# Reshaping a nanobody against a Veillonella VRR-NUC protein

The surface covered by this nanobody, on a VRR-NUC domain-containing protein from Veillonella, was made of two helices and the strands and loop beside them. One helix presented basic side chains, the other mixed charged and hydrophobic ones, and the strands added a largely nonpolar patch.

Target sequence, possibly one domain of the full protein: MIEKDIERWLGIQLKKLGCIYMKFVSPGNDGVPDRIVVLPGGSVIFVELKDKKGVLMANQRIQVARLRKQGALVFVITGMVEAKLFVDDMERVIHELSSTRIPGNSHTTNH

Starting nanobody (VHH): EVQLVESGGGLVQAGGSLRLSCAASGFTSSPLLMTWYRQAPGKEREWVAAISSFLSADYADSVKGRFTISRDNSKNTVYLQMNSLKPEDTAVYYCNVEGVYRGRLIISYWGQGTQVTVSS

Predicted starting complex, target first:
Amino acid sequence: MIEKDIERWLGIQLKKLGCIYMKFVSPGNDGVPDRIVVLPGGSVIFVELKDKKGVLMANQRIQVARLRKQGALVFVITGMVEAKLFVDDMERVIHELSSTRIPGNSHTTNH
Amino acid sequence: EVQLVESGGGLVQAGGSLRLSCAASGFTSSPLLMTWYRQAPGKEREWVAAISSFLSADYADSVKGRFTISRDNSKNTVYLQMNSLKPEDTAVYYCNVEGVYRGRLIISYWGQGTQVTVSS
Repeated sequence: MIEKDIERWLGIQLKKLGCIYMKFVSPGNDGVPDRIVVLPGGSVIFVELKDKKGVLMANQRIQVARLRKQGALVFVITGMVEAKLFVDDMERVIHELSSTRIPGNSHTTNH
Repeated sequence: EVQLVESGGGLVQAGGSLRLSCAASGFTSSPLLMTWYRQAPGKEREWVAAISSFLSADYADSVKGRFTISRDNSKNTVYLQMNSLKPEDTAVYYCNVEGVYRGRLIISYWGQGTQVTVSS
């Protein structure tokens, strides 16, 4: 299964969970993570997706390290097995966020 | 209350080994990402290694092949096995945990740090 197939599948699953799944591009910063995932409630996760044989290139490792140093949540997902496990994690997190939300029409401020 | 407790630091001769631990409590479910950072005096904090809840690990080039990150999801504890230690590895090592706390968004918490000193 090639990276393109895994990426397409991942996008479908994340959108089913209510996430926004977008391409991330930063001109002049080659190697930034390819995707942004925005969860219900506003949390942002950077995702770099590789097929089973793929490895991070040097410029990708640099950009991932910069984002992590700033405290950004960055996942490097290698292959379909890890993509499925990532979706399982996202489902768990989204369920937890919804089940602990205060009832009623409250507007929760993100931190 | 979220709490992170690092342990396992100490003084070791070059070429030696240490194993760091960081126990996380207060998160409502298994953390998404657990990460080790280090900071030597007068230097910027440096990312060292990270491991996801599904045990996918990632390393800085400077430690790859010498350090191994692992985690026990049942205890929300992350470990860093450090082999072939060099004086350049001397630093305070910090645990960082990202996960859901009290029904809020994903948040990032830092431990107090554990000192690692590698002598020539």

Residues are numbered sequentially along each chain, not by an antibody scheme. All structures and outcomes were computed rather than measured, with each effect judged by comparing how the predicted interfaces scored.

At the start, the binder's CDR1 and CDR2 lay along the target helix running from Glu82 to Thr100 and reached across to Leu73 and Phe75. CDR3 met the far end of that helix and the strand bearing Ser43, while the framework faced the target's Arg61, Arg68 and Lys69. Each variant was made from the best design so far and compared with it.

## Variant 1: L33Q

L33Q, in CDR1, scored above the starting design. The binder's Leu33 had simply rested against the target's Leu73. Glutamine kept that contact and added a hydrogen bond to the backbone of Val74. Its methylenes can pack while its amide reaches a polar group, which probably suited this mixed surface. The change was carried forward.

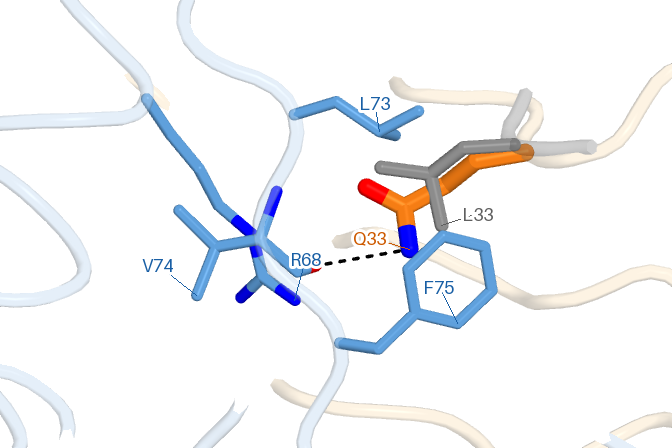
L33Q near the target's Arg68, Leu73, Val74 and Phe75, with the old side chain in gray, the new one in orange and target residues in blue. Here and below, any dashes link polar atoms that lie close in one sampled model; only those that persist from model to model count as bonds in the text.

## Variant 2: F54N and D58Q

Two CDR2 changes, F54N and D58Q, together scored below the best design so far. The binder's Phe54 had nestled among the target's Phe75, Glu82, Leu85 and Phe86. Asparagine instead packed and hydrogen-bonded with Leu85 and Asp89, bonding to the former through its backbone. Gln58 traded a salt bridge with the target's Arg68 for hydrogen bonds to that residue and the Val76 backbone.

The binder's Gln33 and Ser56 also lost their hydrogen bonds. The new polar contacts apparently did not make up for what was lost, though the cost could not be divided between the changes.

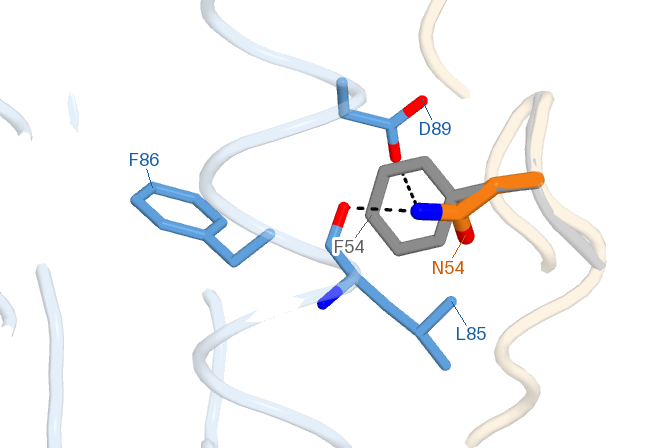
F54N beside the target's Leu85, Phe86 and Asp89, with the old binder laid onto the new pose.

## Variant 3: Q33K and I106Q

Pairing Q33K in CDR1 with I106Q in CDR3 gave a score below that of the best design so far. Lys33 still touched the target's Leu73, but it lost the bond to Val74 and brought a positive charge close to Arg68. Gln106 made no lasting contact where isoleucine had lain against the target's Ser43 and Leu73. Repulsion, lost contacts or both could have been responsible.

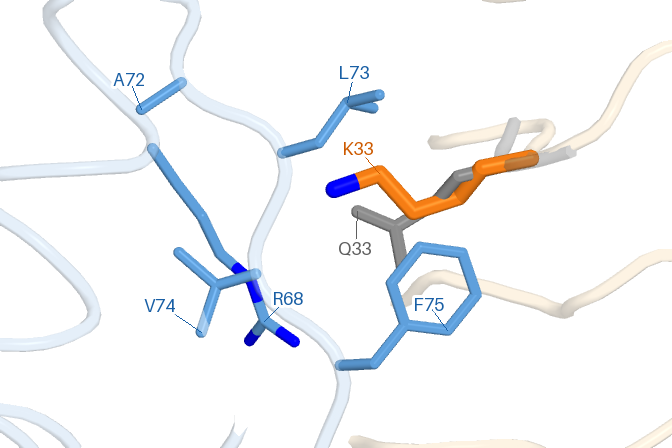
Q33K with the target's Arg68, Ala72, Leu73, Val74 and Phe75.

## Variant 4: S53Y

With S53Y in CDR2, the score fell far below the best design so far. The binder's Ser53 had hydrogen-bonded to the target's Asp89. The tyrosine variant could not be placed reliably on the target, so its contacts were unknown. Tyrosine also has a hydroxyl, but carries it beyond a bulky ring that may not have fitted so close to the helix.

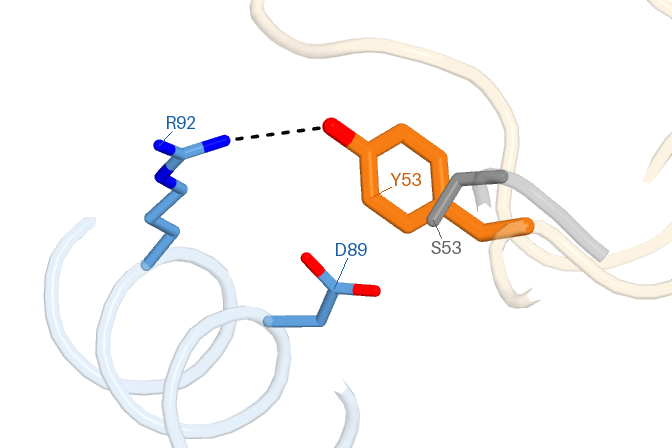
S53Y near the target's Asp89 and Arg92.

## Variant 5: D58Q

On its own, the CDR2 change D58Q scored below the best design so far. Glutamine hydrogen-bonded to the target's Arg68 and leaned on Val76, but could not form the salt bridge that aspartate had made. This suggested that the negative charge mattered, and that this change could account for at least part of the decline in variant 2.

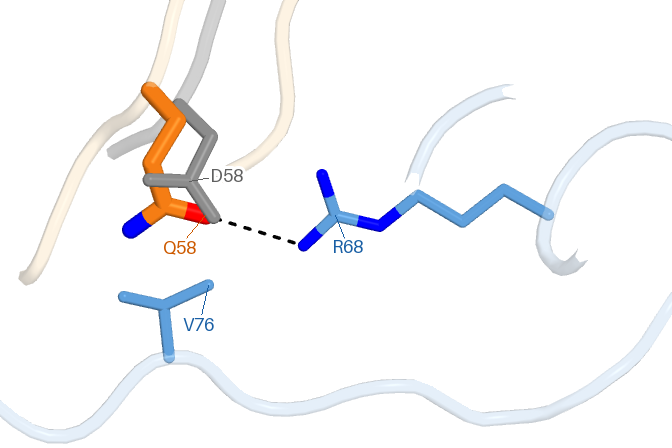
D58Q with the target's Arg68 and Val76.

## Variant 6: G103R and R104G

G103R and R104G, which swapped two neighbors in CDR3, left the score essentially level with the best design so far. Position 103 only grazed the target either way. Arg104 had leaned on the target's Ile102, whereas Gly104 made a backbone hydrogen bond with Thr100, and the binder's Ile106 lost some packing. These exchanges at the rim seemed to be minor or to cancel, and the swap was not kept.

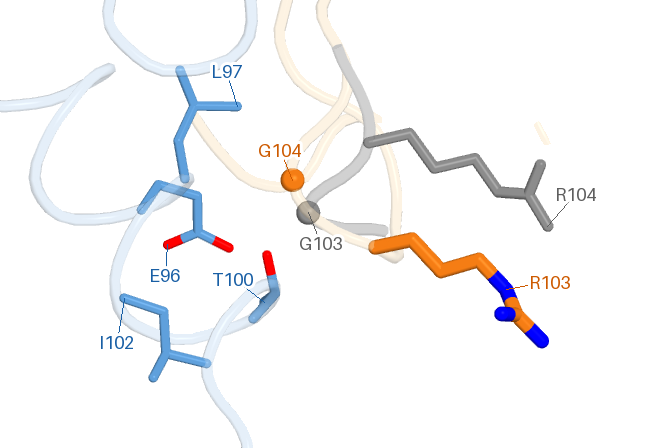
G103R and R104G near the target's Glu96, Leu97, Thr100 and Ile102.

## Variant 7: S29P

S29P in CDR1 came in below the best design so far. Serine had hydrogen-bonded to both Arg92 and Glu96 on the target helix, while proline merely brushed Arg92. The backbone bond from the binder's Ser30 to Arg92 disappeared too. Proline has no hydrogen bond donor and restricts the backbone, so it probably disturbed its neighbor as well as giving up its own bonds.

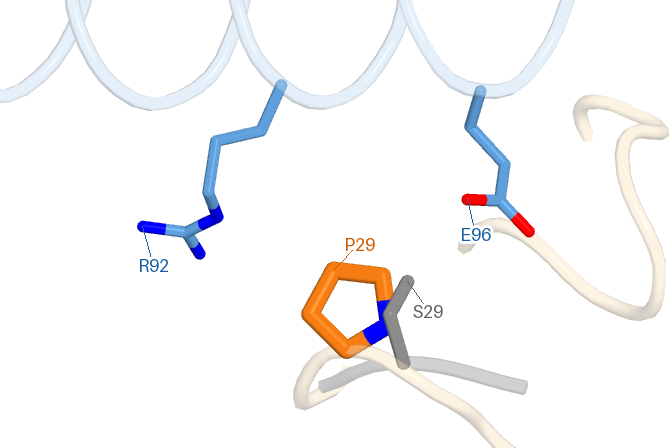
S29P beside the target's Arg92 and Glu96.

## Variant 8: Q33K and I106V

Combining Q33K in CDR1 with I106V in CDR3 scored below the best design so far. This time Lys33 preserved both the Leu73 contact and the bond to the Val74 backbone, but again sat near the target's Arg68, against which the binder's Tyr37 no longer packed. The shorter Val106 hardly reached Ser43 and Leu73. Like-charge repulsion was a plausible factor shared with variant 3, although lysine was not tested alone.

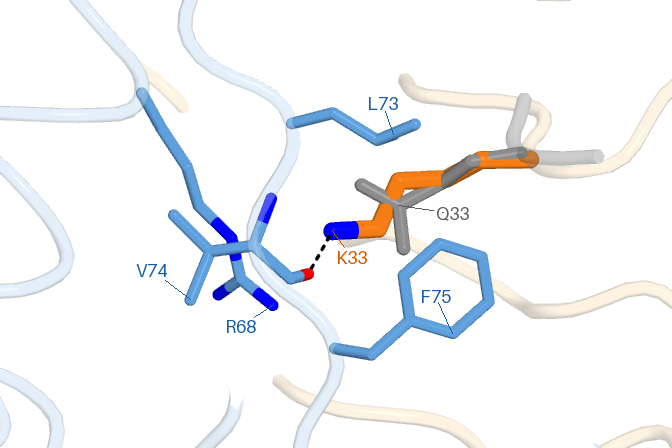
Q33K among the target's Arg68, Leu73, Val74 and Phe75.

## Variant 9: S29G and D58R

S29G in CDR1 and D58R in CDR2 together scored far below the best design so far. No dependable model of the complex emerged. Glycine removed the hydroxyl that had faced the target's Arg92 and Glu96, and arginine reversed the charge that had paired with Arg68. Repulsion there was a reasonable suspect, but the two effects could not be separated.

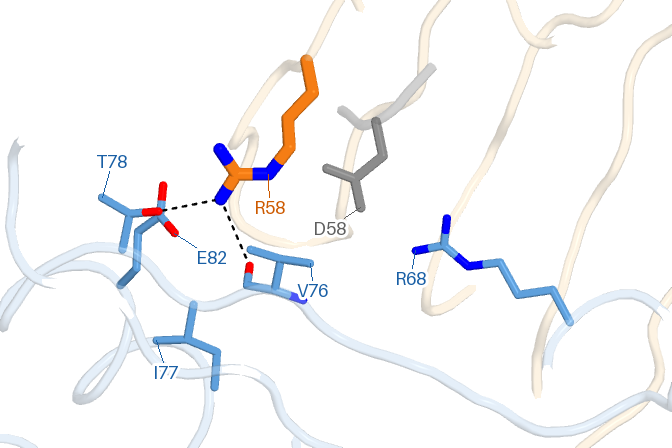
D58R with the target's Arg68, Val76, Ile77, Thr78 and Glu82.

## Variant 10: D58I and R104I

The variant carrying D58I in CDR2 and R104I in CDR3 scored below the best design so far. Ile58 settled against the target's Val76 but offered nothing to Arg68. Ile104 gave up arginine's contact with the target's Ile102 for only glancing ones, and the binder's Gln33 came off Leu73. Though not isolated here, the missing salt bridge fitted the pattern of the other replacements of Asp58.

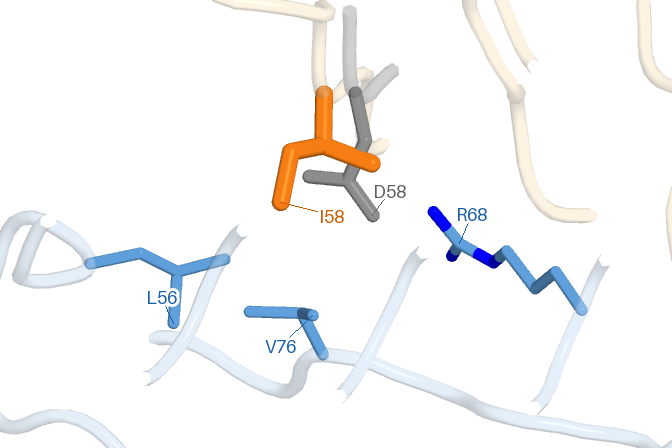
D58I near the target's Leu56, Arg68 and Val76.

## Variant 11: I106E

I106E in CDR3 made no appreciable difference to the score and was not retained. Glutamate lost isoleucine's packing against the target's Ser43 and Leu73 and found no stable partner. The binder's neighboring Leu105 gained a contact with the target's Ile45, which may have compensated. This tolerance made Lys33 the likelier cause of the declines in variants 3 and 8, without proving it.

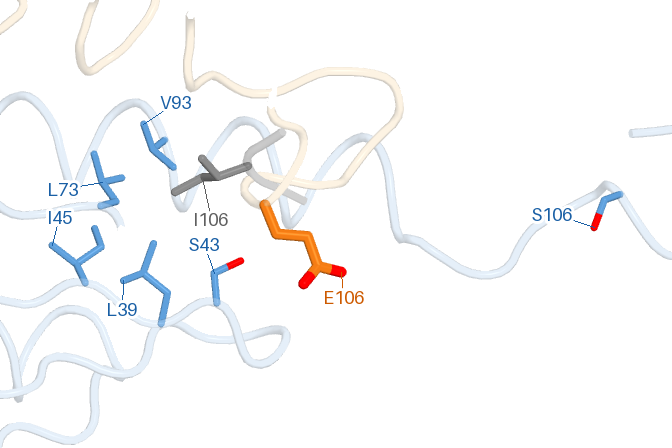
I106E with the target's Leu39, Ser43, Ile45, Leu73, Val93 and Ser106.

## Variant 12: F54S

F54S in CDR2 dropped the score far below the best design so far. The binder's phenylalanine had filled the space among the target's Phe75, Glu82, Leu85 and Phe86, and with serine the binding mode became uncertain. So small and polar a side chain could cover little of this mostly hydrophobic patch, which suggested that the ring had been an anchor.

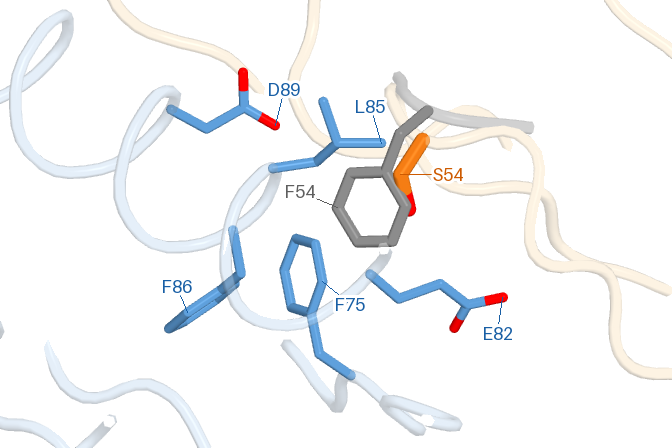
F54S amid the target's Phe75, Glu82, Leu85, Phe86 and Asp89.

## Variant 13: F54T

Threonine at the same position, F54T, also scored far below the best design so far. Again there was no trustworthy pose to inspect. One more methyl group than serine was apparently no substitute for a ring against the target's Phe75 and Phe86. Asparagine had retained a pose in variant 2, perhaps through its alternative hydrogen bonds to Leu85 and Asp89.

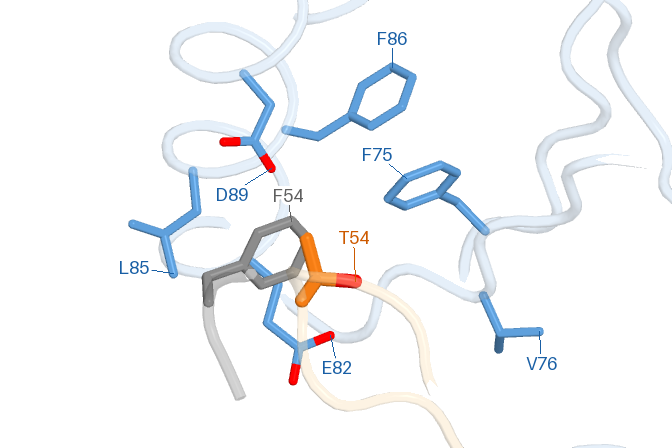
F54T with the target's Phe75, Val76, Glu82, Leu85, Phe86 and Asp89.

## Variant 14: S29D and R104K

With S29D in CDR1 and R104K in CDR3, the score stayed about even with the best design so far. Asp29 replaced serine's two hydrogen bonds with a salt bridge to the target's Arg92, but also approached the acidic Glu96, so attraction and repulsion may have offset each other. Lys104 lay against the target's Ile102 much as arginine had. Neither change was carried forward.

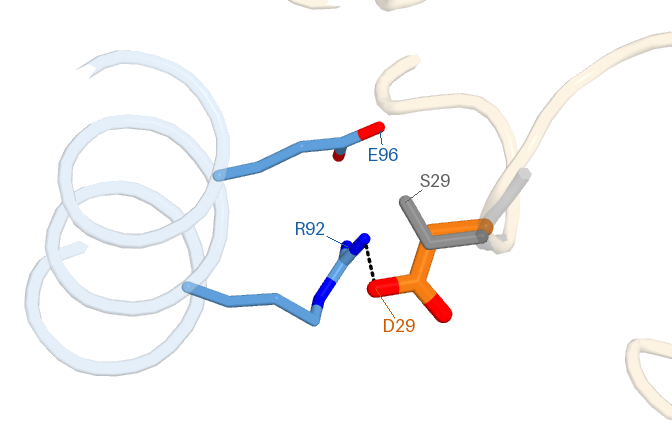
S29D beside the target's Arg92 and Glu96.

## Variant 15: F54L and V100I

F54L in CDR2, made together with V100I in CDR3, scored below the best design so far. Leu54 kept the target's Phe75, Leu85 and Phe86 but lost Glu82, while Ile100 kept Val93 and Leu97 but lost Glu96. The binder also shifted, breaking the hydrogen bond from its Tyr37 to the Arg68 backbone and the packing of its Glu44 against Lys69. Both changes preserved hydrophobicity, so altered shape at either site was the likelier problem.

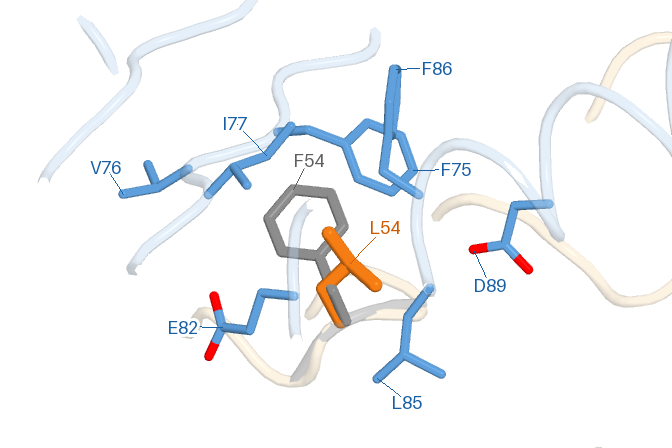
F54L with the target's Phe75, Val76, Ile77, Glu82, Leu85, Phe86 and Asp89, the old binder laid onto the new pose.

## Variant 16: E98H

E98H in CDR3 scored far above the best design so far. The binder's Glu98 had touched the target's Leu73 with no partner for its charge. Histidine kept that packing and hydrogen-bonded to the backbone of Gly71 in the same loop. Unlike a carboxylate, its ring can donate a hydrogen bond and can sit uncharged against a leucine, which probably explained the gain. The change was kept, although the binder's Ile106 lost contact with Leu73.

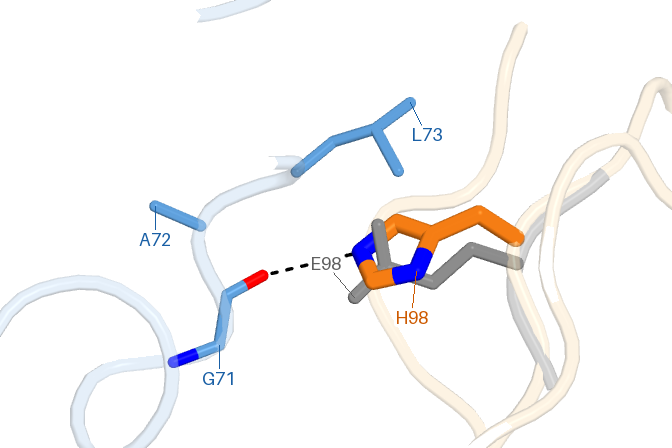
E98H beside the target's Gly71, Ala72 and Leu73.

## Variant 17: L32F

The CDR1 change L32F scored below the best design so far, which now included His98. Leucine had packed against the target's Asp89, Met90 and Val93. Phenylalanine retained these and also reached Ile45, Leu73 and Phe75. The contacts alone did not explain the decline, though the larger ring may have crowded the site.

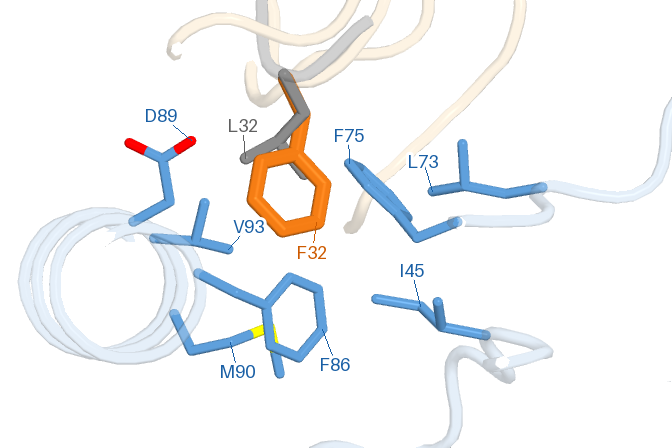
L32F among the target's Ile45, Leu73, Phe75, Phe86, Asp89, Met90 and Val93.

## Variant 18: V100L

V100L in CDR3 scored on a par with the best design so far and was set aside. Leucine stayed against the target's Glu96 and Leu97 but lost Val93, while the binder's Leu105 picked up Gly42. This end of the helix seemed to accept a somewhat larger aliphatic side chain without rewarding it.

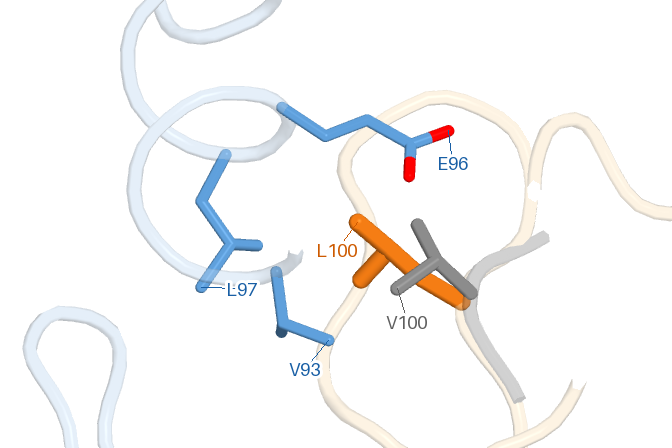
V100L near the target's Val93, Glu96 and Leu97.

## Variant 19: S52T and L105G

S52T in CDR2 and L105G in CDR3 together scored above the best design so far, and both were kept. Thr52 lay against the target's Phe75 as serine had, and Gly105, like leucine before it, only skimmed Ser43 and Leu97. The visible gain was at the binder's Ile106, which now packed against the target's Ile45 and regained Leu73. Glycine may have let the loop settle, or threonine's methyl may have improved the fit, but neither change was tested alone.

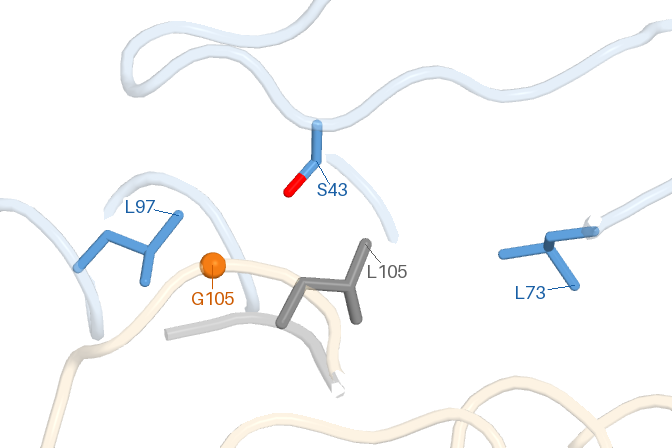
L105G with the target's Ser43, Leu73 and Leu97.

## The best design and what the target favors

Variant 19 was the best overall. It carried L33Q, S52T, E98H and L105G, scored far above the starting design and had a confidently predicted interface.

Final sequence: EVQLVESGGGLVQAGGSLRLSCAASGFTSSPLQMTWYRQAPGKEREWVAAITSFLSADYADSVKGRFTISRDNSKNTVYLQMNSLKPEDTAVYYCNVHGVYRGRGIISYWGQGTQVTVSS

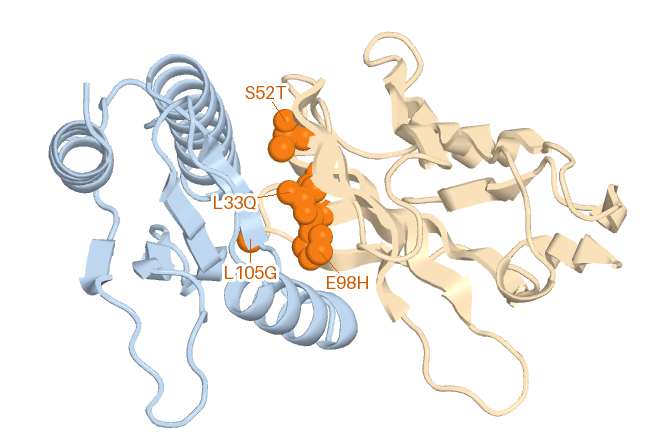
The final complex, with the target in pale blue, the binder in pale orange and side chains that differ from the start as orange spheres.

The predictions favored an aromatic anchor at binder position 54, against the target's Phe75, Leu85 and Phe86, and an aspartate at 58 to pair with Arg68. Around the target's Leu73, they favored side chains that both packed and hydrogen-bonded to the target backbone: glutamine at 33 for Val74 and histidine at 98 for Gly71. Along the target's Asp89 to Glu96 stretch, they favored leucine at 32 and small polar residues at 29 and 53. Positions 100 and 103 to 106 appeared more forgiving, and threonine at 52 with glycine at 105 helped as a pair. The framework's Tyr37, Glu44, Trp47 and Asp61 met the basic helix but were never varied.

The predictions argued against small polar residues at 54, bulky rings at 32 or 53, proline at 29 and loss of the acid at 58. Positive charge near the target's Arg68 also looked unfavorable, though it was only tested alongside other changes.